# An antibody interface on a Patescibacteria four-helix bundle

The target was a four-helix bundle protein from a Patescibacteria bacterium, possibly one domain of a longer chain. The site lay on its C-terminal helices and the loop between them, and the binder was an antibody Fv. All structures and binding changes described here were computed rather than measured.

Target sequence: MAQYSHLPIYIKTYEFIKFVYRVVQQFRKEYKYSLGAELQQIIWQVLDEIIQTNSLPDSQKKEGIEKISRLFDKFKIRFRLAYEIGLITSKKFSQAQKEFGG

Starting design: VH: EVQLQQSGPELVKPGASVKISCKASGYTSNNVLFNWVKQSHGKNLEWIGLIDLLFGNARYNQKFKGKATLTVDKSSRTAYMELLSLTSEDSAVYYCAREPISWPYFDVWGAGTTVTVSS VL: DIQMTQTTSSLSASLGDRVTISCRASQDGDIVVHWYQQKPDGTVNLLIFYTDSLQSGVPSRFSGSGSGTDYSLTISNLEQEDIATYFCQQDNGTRRTFGGGTKLEIK

Computed backbone of the complex, before any changes:
């Protein structure tokens, strides 16, 4: 069992990945494999960077944390676009923010 | 705290246009949208549209396409709304409201700009 | 488009009362509802977002609830400063619509 699998941020991000897959599953076909795939790819990159940053000495973690934050910002903009064009309902969007907006 | 400062009241003639402004002051992220809301007769609120501060992309309520044009100046954090071909039906108070990109609700409102169209 | 109806346009209540303001959606569109307060001077404040979440700085006597087509704002222990018009608003990602407002007055 990898030590990072017990970290709160790892667990929360993994649960969010599952949520993103469920949401993308409902996208119209023309968006599922474009915008949907981008959302999935970025959130996996977030998890990968969490794992990598956790393996660093504390003195070196700042750059990794900043990269995680930039990846989340990229995700948020695209997630918002999906919401604006009707791919994500208001209820699903609010659920993401209530559960994972921290 | 963030505040939205709207331009002053406008008295205009039918057929003219008017451009009103909304400036954000205080610390805020550039990941915000400016929304515009019309209030007729001190009662009914109607969403006009929004514009993204960072990219300048606007989206309109279909009812207001051709009537309203939204722009932003990112460097001054100022949103603008131009109303075209004014009629008495356009007389209203126009609010701007901030919407964070991650939180789709209007958390800060301007004080409103009264536009009066009279002959 | 989902229309929001506030059937009560005006409401009178006494200080200390519990007041409930209703808002009905024309259909269940998997929506959330936000509540705004417009003071007599025109100042507009967000009170409740995402149906039941209290905005920072808003007194805890305000609460929201609802699902499907029926939504409400409750003010427990009404105070003089609560004289205002209250608007519900839905946002389905593409369009935003407001209820007609409920004006609250103190007897």
């Amino acid at each position: 069992m990898a030590q990072y699998s017990h970290l709160p941020i790892y667990i929360k991000t993994y649960e969010f990945i599952k949520f993103v897959y469920r949401v993308v599953q409902q996208f119209r076909k023309e968006y599922k494999y474009s915008l949907g795939a981008e959302l999935q790819q970025i959130i996996w990159q977030v998890l990968d960077e969490i794992i990598q940053t956790n393996s660093l000495p504390d003195s070196q973690k700042k750059e990794g944390i900043e990269k995680i934050s930039r990846l989340f910002d990229k995700f948020k903009i695209r997630f918002r676009l999906a919401y604006e064009i009707g791919l994500i309902t208001s209820k699903k969007f609010s659920q993401a923010q209530k559960e994972f907006g921290g | 705290e963030v505040q939205l400062q709207q331009s002053g009241p406008e008295l205009v003639k039918p057929g003219a246009s008017v451009k009103i402004s909304c400036k954000a002051s205080g610390y805020t992220s550039n990941n915000v949208l400016f929304n515009w809301v019309k209030q007729s007769h001190g009662k009914n609120l109607e969403w006009i549209g929004l514009i993204d501060l960072l990219f300048g992309n606007a989206r309109y309520n279909q009812k207001f396409k051709g009537k309203a044009t939204l722009t932003v100046d990112k460097s001054s954090r100022t949103a603008y709304m131009e109303l075209l071909s004014l009629t008495s039906e356009d007389s209203a108070v126009y609010y701007c409201a901030r919407e964070p990109i991650s939180w789709p609700y209007f958390d800060v409102w301007g004080a409103g700009t009264t536009v009066t169209v009279s002959s | 488009d989902i229309q929001m109806t506030q059937t009560t346009s005006s409401l009178s209540a006494s200080l200390g009362d519990r007041v409930t303001i209703s808002c009905r959606a024309s259909q269940d569109g998997d929506i959330v509802v936000h509540w705004y307060q417009q003071k007599p001077d025109g100042t507009v404040n967000l009170l409740i977002f995402y149906t039941d979440s209290l905005q920072s700085g808003v007194p805890s006597r305000f609460s929201g609830s609802g699902s499907g087509t029926d939504y409400s704002l409750t003010i427990s222990n009404l105070e003089q400063e609560d004289i205002a018009t209250y608007f519900c608003q839905q946002d389905n990602g593409t369009r935003r619509t407001f209820g007609g407002g409920t004006k609250l007055e103190i007897k």

Binder residues are marked HC (heavy chain) or LC (light chain) and numbered sequentially along each chain; unmarked residues belong to the target. Initially, CDR-H3 lay against Arg80, Tyr83, Phe93 and Gln97, while the light chain reached Thr89, Ser90, Lys91 and Lys98. Each mutant was made from, and compared with, the baseline, meaning the best design up to that point.

## CDR-H3 and the helical face

The first mutant placed leucine at HC Asn31 and arginine at HC Trp103, and the predicted result was a gain in binding over the starting design. The asparagine, in CDR-H1, had made no stable contact, whereas leucine rested against Asp73 and Ile77. The arginine lay against Gln97, as tryptophan had. HC Ile101 also gained contact with Lys76 and Ile77, although HC Ser102 lost a backbone hydrogen bond to Gln97. Better burial of Ile77 plausibly helped, but neither mutation was tested alone. Both entered the baseline.

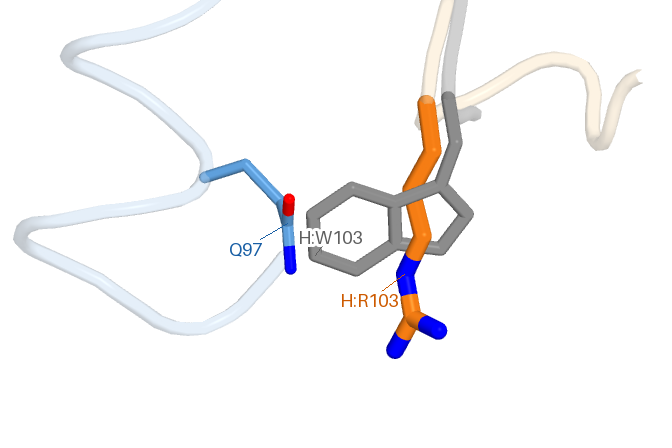
Arginine in place of HC Trp103 beside Gln97, with the old side chain gray, the new one orange and target residues blue, as in all close-ups. Dashes in these pictures mark polar contacts in a single prediction; the text goes by what most predictions agree on, which may be fewer bonds.

Against this baseline, leucine in place of both HC Ile101 and LC Tyr50 likely lost heavily on binding. The isoleucine had covered Lys76, Ile77 and Arg80. The tyrosine, in CDR-L2, had spanned Ser94, Gln97 and Lys98 and hydrogen-bonded to Gln97, which a leucine side chain cannot do. No reliable arrangement of the complex emerged, so the new contacts were unknown.

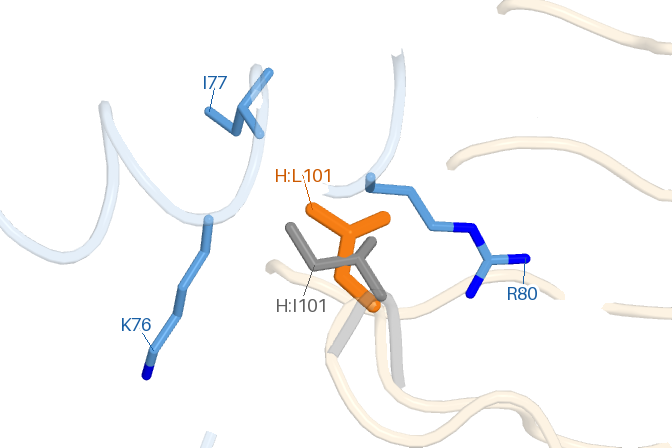
Leucine in place of HC Ile101, with Lys76, Ile77 and Arg80.

Threonine in place of HC Ile101, with glutamine in place of HC Arg103, showed a loss in predicted affinity. Glutamine still lay against Gln97. Threonine kept the packing and backbone hydrogen bond at Arg80 but no longer reached Lys76 or Ile77, suggesting that it was too small and polar for this patch, although the glutamine may have shared the cost.

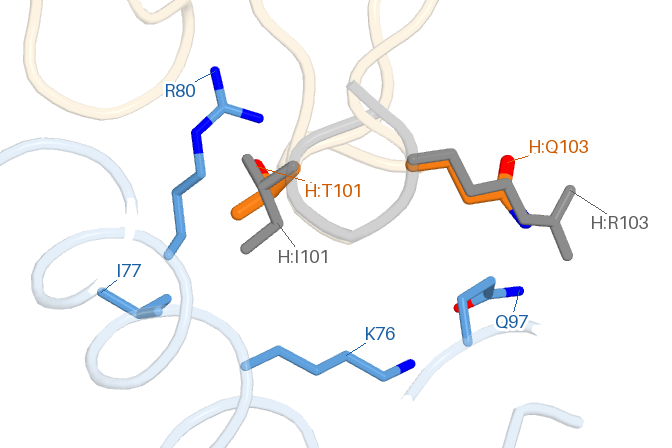
Threonine in place of HC Ile101 and glutamine in place of HC Arg103, with Lys76, Ile77, Arg80 and Gln97.

Leucine in place of HC Pro104 was predicted to enhance binding. Proline had sat against Tyr83 and Phe93; leucine kept both and added Ser90, probably filling this aromatic patch more completely. New hydrogen bonds joined HC Arg103 to Arg80, HC Tyr105 to Gln97 and LC Gly93 to Ser90, while LC Asp30 lost its bond to Thr89 and LC Tyr50 left Lys98. The mutation was carried forward.

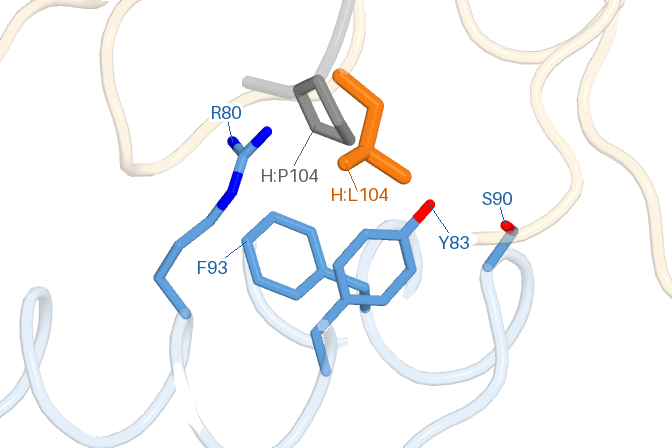
Leucine in place of HC Pro104, with Arg80, Tyr83, Ser90 and Phe93.

With isoleucine in place of HC Ser102 and valine in place of HC Leu104, the computed result was a large loss of binding. Isoleucine touched Lys76 as serine had, but the shorter valine gave up Ser90. HC Tyr105 and LC Tyr50 both lost hydrogen bonds to Gln97, and new bonds from LC Asp30 to Thr89 and Lys91 apparently did not compensate. Two β-branched residues may have strained the loop.

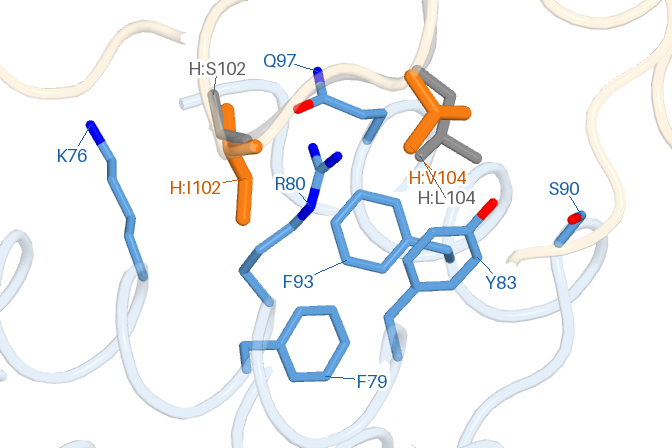
Valine in place of HC Leu104 and isoleucine in place of HC Ser102, with target residues including Lys76, Tyr83, Ser90 and Phe93.

## Ser90, Lys98 and the surface between the loops

Proline in place of HC Tyr105, paired with aspartate in place of LC Val32, likely fell far behind the baseline on binding. The tyrosine had hydrogen-bonded to Gln97, and the valine, in CDR-L1, had rested on Ser90. The mutant could not be placed with confidence. Proline might have distorted CDR-H3, or aspartate might have forced a charge into a close-packed spot.

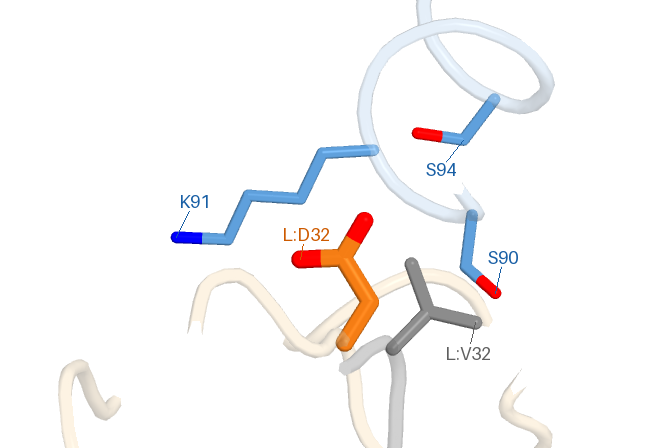
Aspartate in place of LC Val32, laid onto the earlier design's pose, with Ser90, Lys91 and Ser94.

Leucine in place of HC Ile101, this time alone, gave a loss in modelled affinity. It preserved the backbone hydrogen bond to Arg80 and the contact with Ile77, but packed against Arg80 instead of Lys76. Since the two side chains are isomers, shape presumably mattered here as well as hydrophobicity.

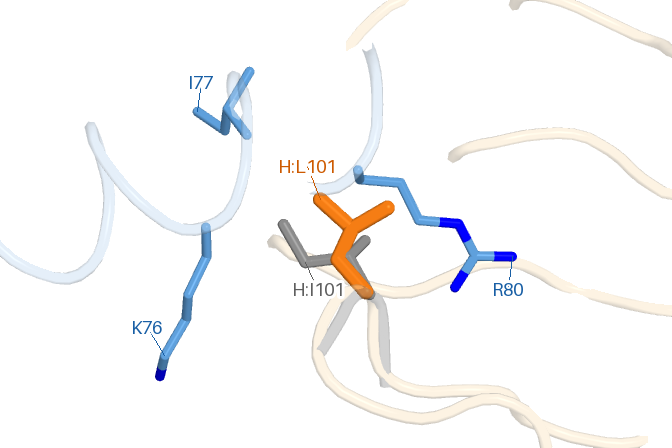
Leucine in place of HC Ile101, with Lys76, Ile77 and Arg80.

Glutamate in place of LC Ser53 was predicted to do essentially nothing to binding. Serine had only grazed Lys98, while glutamate packed against it and formed a salt bridge. An exposed ion pair often barely repays the cost of shedding water, which may explain the tie. The baseline was unchanged.

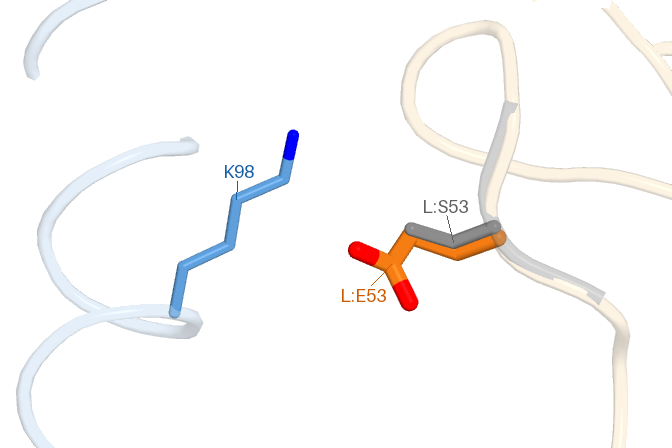
Glutamate in place of LC Ser53, with Lys98.

For lysine in place of HC Leu33 and tryptophan in place of LC Ser53, the predicted result was a severe loss of binding. The original residues had lightly touched Arg80 and Lys98, respectively, and the mutant yielded no dependable structure of the complex. Repulsion between lysine and Arg80, or crowding by tryptophan, could have been responsible.

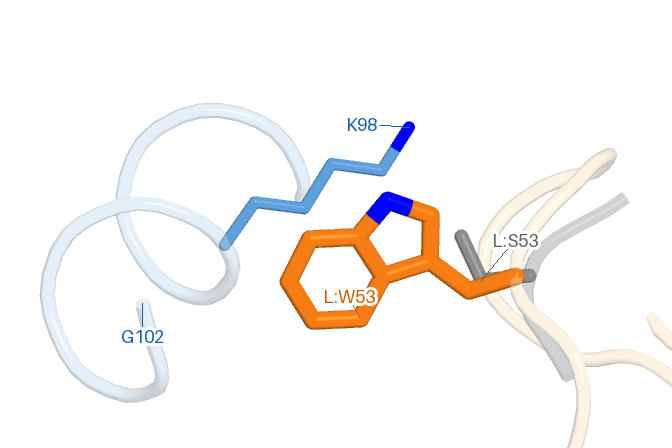
Tryptophan in place of LC Ser53, with Lys98 and Gly102.

## The surroundings of Arg80

Against the baseline, methionine in place of HC Glu99 with lysine in place of LC Thr94 likely won on binding. The CDR-H3 glutamate had formed a salt bridge with Arg80, and methionine packed against that residue instead. The lysine, in CDR-L3, just reached Glu84, where threonine had held no lasting contact. LC Asp30 gained hydrogen bonds to Thr89 and Lys91, and LC Val32 met Ser94, while LC Gly93 lost its bond to Ser90. The salt bridge thus seemed dispensable, perhaps because arginine also offers a long stem for nonpolar packing. Both mutations were kept.

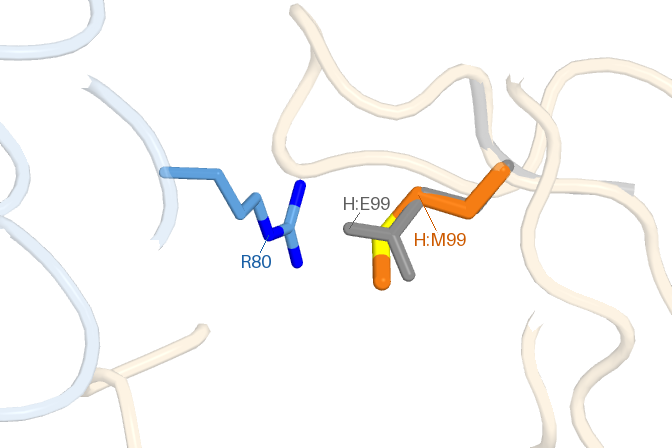
Methionine in place of HC Glu99, with Arg80.

Phenylalanine in place of HC Leu33 and tyrosine in place of HC Ile101 produced no real change in expected affinity. Phenylalanine made firmer contact with Arg80, tyrosine preserved the contacts with Ile77 and Arg80, and HC Leu31 reached Lys76. However, the light chain loosened at Lys91 and Ser94, possibly cancelling any benefit. Neither mutation was retained.

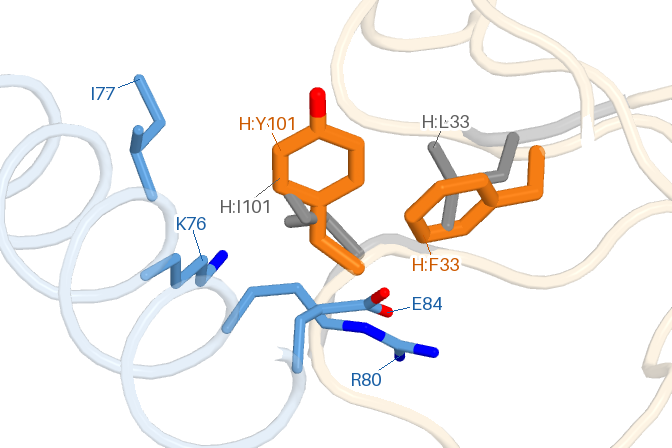
Tyrosine in place of HC Ile101 and phenylalanine in place of HC Leu33, with Lys76, Ile77, Arg80 and Glu84.

Phenylalanine in place of HC Asp52, with serine in place of LC Arg96, was predicted to improve binding. Position 52, in CDR-H2, made no stable contact before or after. The CDR-L3 arginine had stood close to Arg80, and serine removed that like charge without adding a contact. Relief of repulsion was a plausible cause, though HC Arg59 now approached Arg80 instead. At Tyr83, LC Asn92 gained a backbone hydrogen bond and LC Asp91 lost packing. This mutant became the baseline.

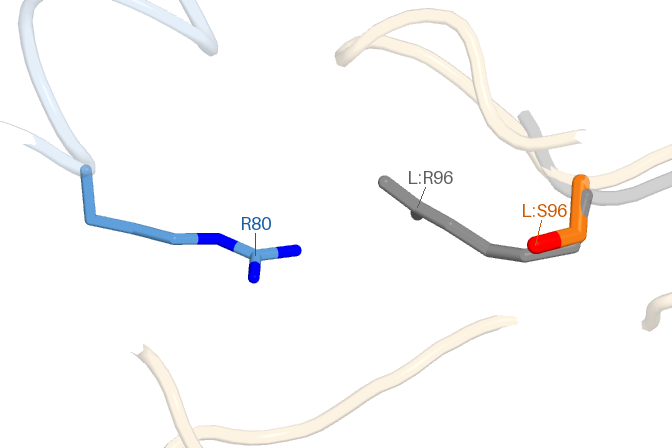
Serine in place of LC Arg96, with Arg80.

## The edges of the interface

With threonine in place of HC Arg59 and valine in place of HC Ser102, the computed result was parity with the baseline. Threonine removed the like charge near Arg80, but also a salt bridge to Glu84. Valine packed against Lys76 and Phe100, where serine had only brushed the target, and HC Arg103 bonded to the Gly102 backbone. Gains and losses may have balanced, and the baseline stood.

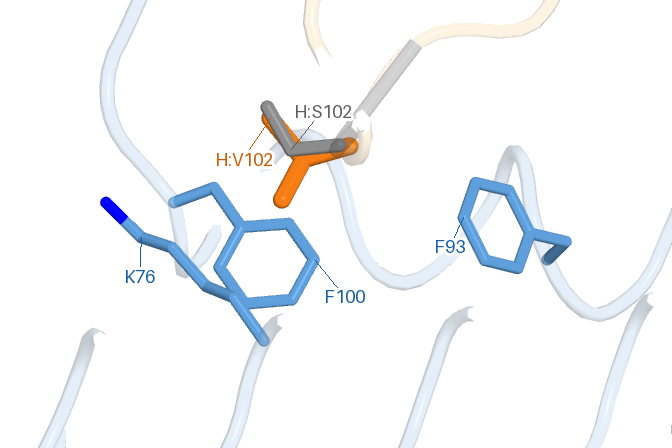
Valine in place of HC Ser102, with Lys76, Phe93 and Phe100.

Tryptophan in place of HC Leu31, combined with asparagine in place of LC Asp30, likely lost on binding. Tryptophan still covered Asp73 and Ile77 and added a hydrogen bond to Asp73. Asparagine kept the backbone bond with Lys91, but lost its packing there and the hydrogen bond to Thr89; LC Val32 also left Lys91. Weakening this loop contact may have outweighed new packing elsewhere, although the two mutations were not separated.

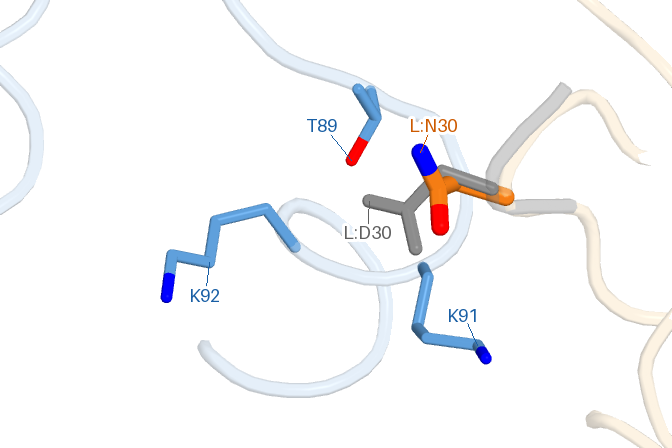
Asparagine in place of LC Asp30, with Thr89, Lys91 and Lys92.

Isoleucine in place of HC Phe55 left predicted affinity about the same. The CDR-H2 phenylalanine had scarcely touched Ile77, and isoleucine made no stable contact, so little seemed to depend on this position. The mutation was not kept.

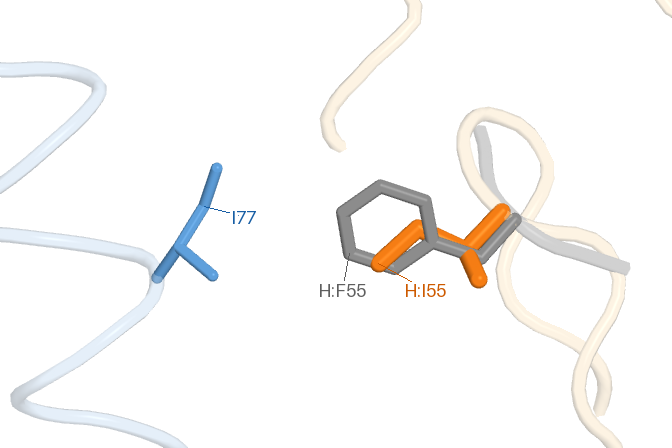
Isoleucine in place of HC Phe55, with Ile77.

## The whole complex

The best design carried HC Leu31, HC Phe52, HC Met99, HC Arg103, HC Leu104, LC Lys94 and LC Ser96. It was predicted to bind far better than the starting design, with a confidently modelled interface.

Final design: VH: EVQLQQSGPELVKPGASVKISCKASGYTSNLVLFNWVKQSHGKNLEWIGLIFLLFGNARYNQKFKGKATLTVDKSSRTAYMELLSLTSEDSAVYYCARMPISRLYFDVWGAGTTVTVSS VL: DIQMTQTTSSLSASLGDRVTISCRASQDGDIVVHWYQQKPDGTVNLLIFYTDSLQSGVPSRFSGSGSGTDYSLTISNLEQEDIATYFCQQDNGKRSTFGGGTKLEIK

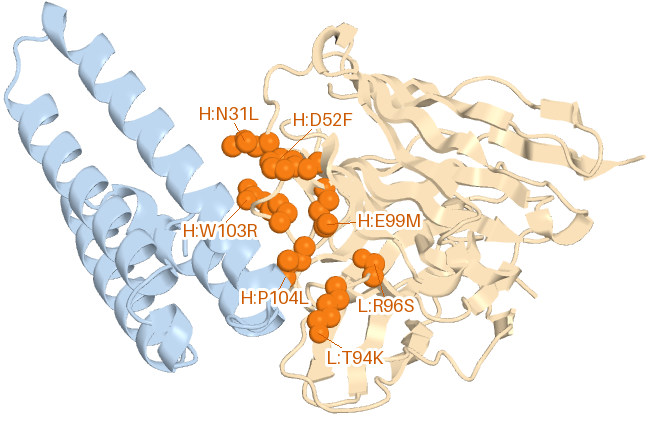
The final complex, with the target pale blue, the binder pale orange and side chains that differ from the start as orange spheres.

## What the target wants from a binder

The predictions favored nonpolar cover of the helical face: leucine at HC 31 over Asp73 and Ile77, isoleucine at HC 101 across Lys76, Ile77 and Arg80, and leucine at HC 104 against Tyr83, Ser90 and Phe93. Only the last two choices were supported by single mutations. Around Arg80, favored designs combined backbone hydrogen bonds with methionine at HC 99 and a small, neutral residue at LC 96.

The rest of the interface was more polar. HC Arg103 and LC Tyr50 hydrogen-bonded to Gln97, LC Asp30 held Thr89 and Lys91 beside the compact LC Val32, and LC residues 91 to 93 bonded to Tyr83, largely through the backbone. An added salt bridge to Lys98 brought no predicted benefit.

The predictions argued against leucine at HC 101 and, on the weaker evidence of paired mutations, against shrinking HC 101 or HC 104, removing the tyrosines at LC 50 or HC 105, neutralizing LC Asp30, or placing lysine at HC 33 or aspartate at LC 32.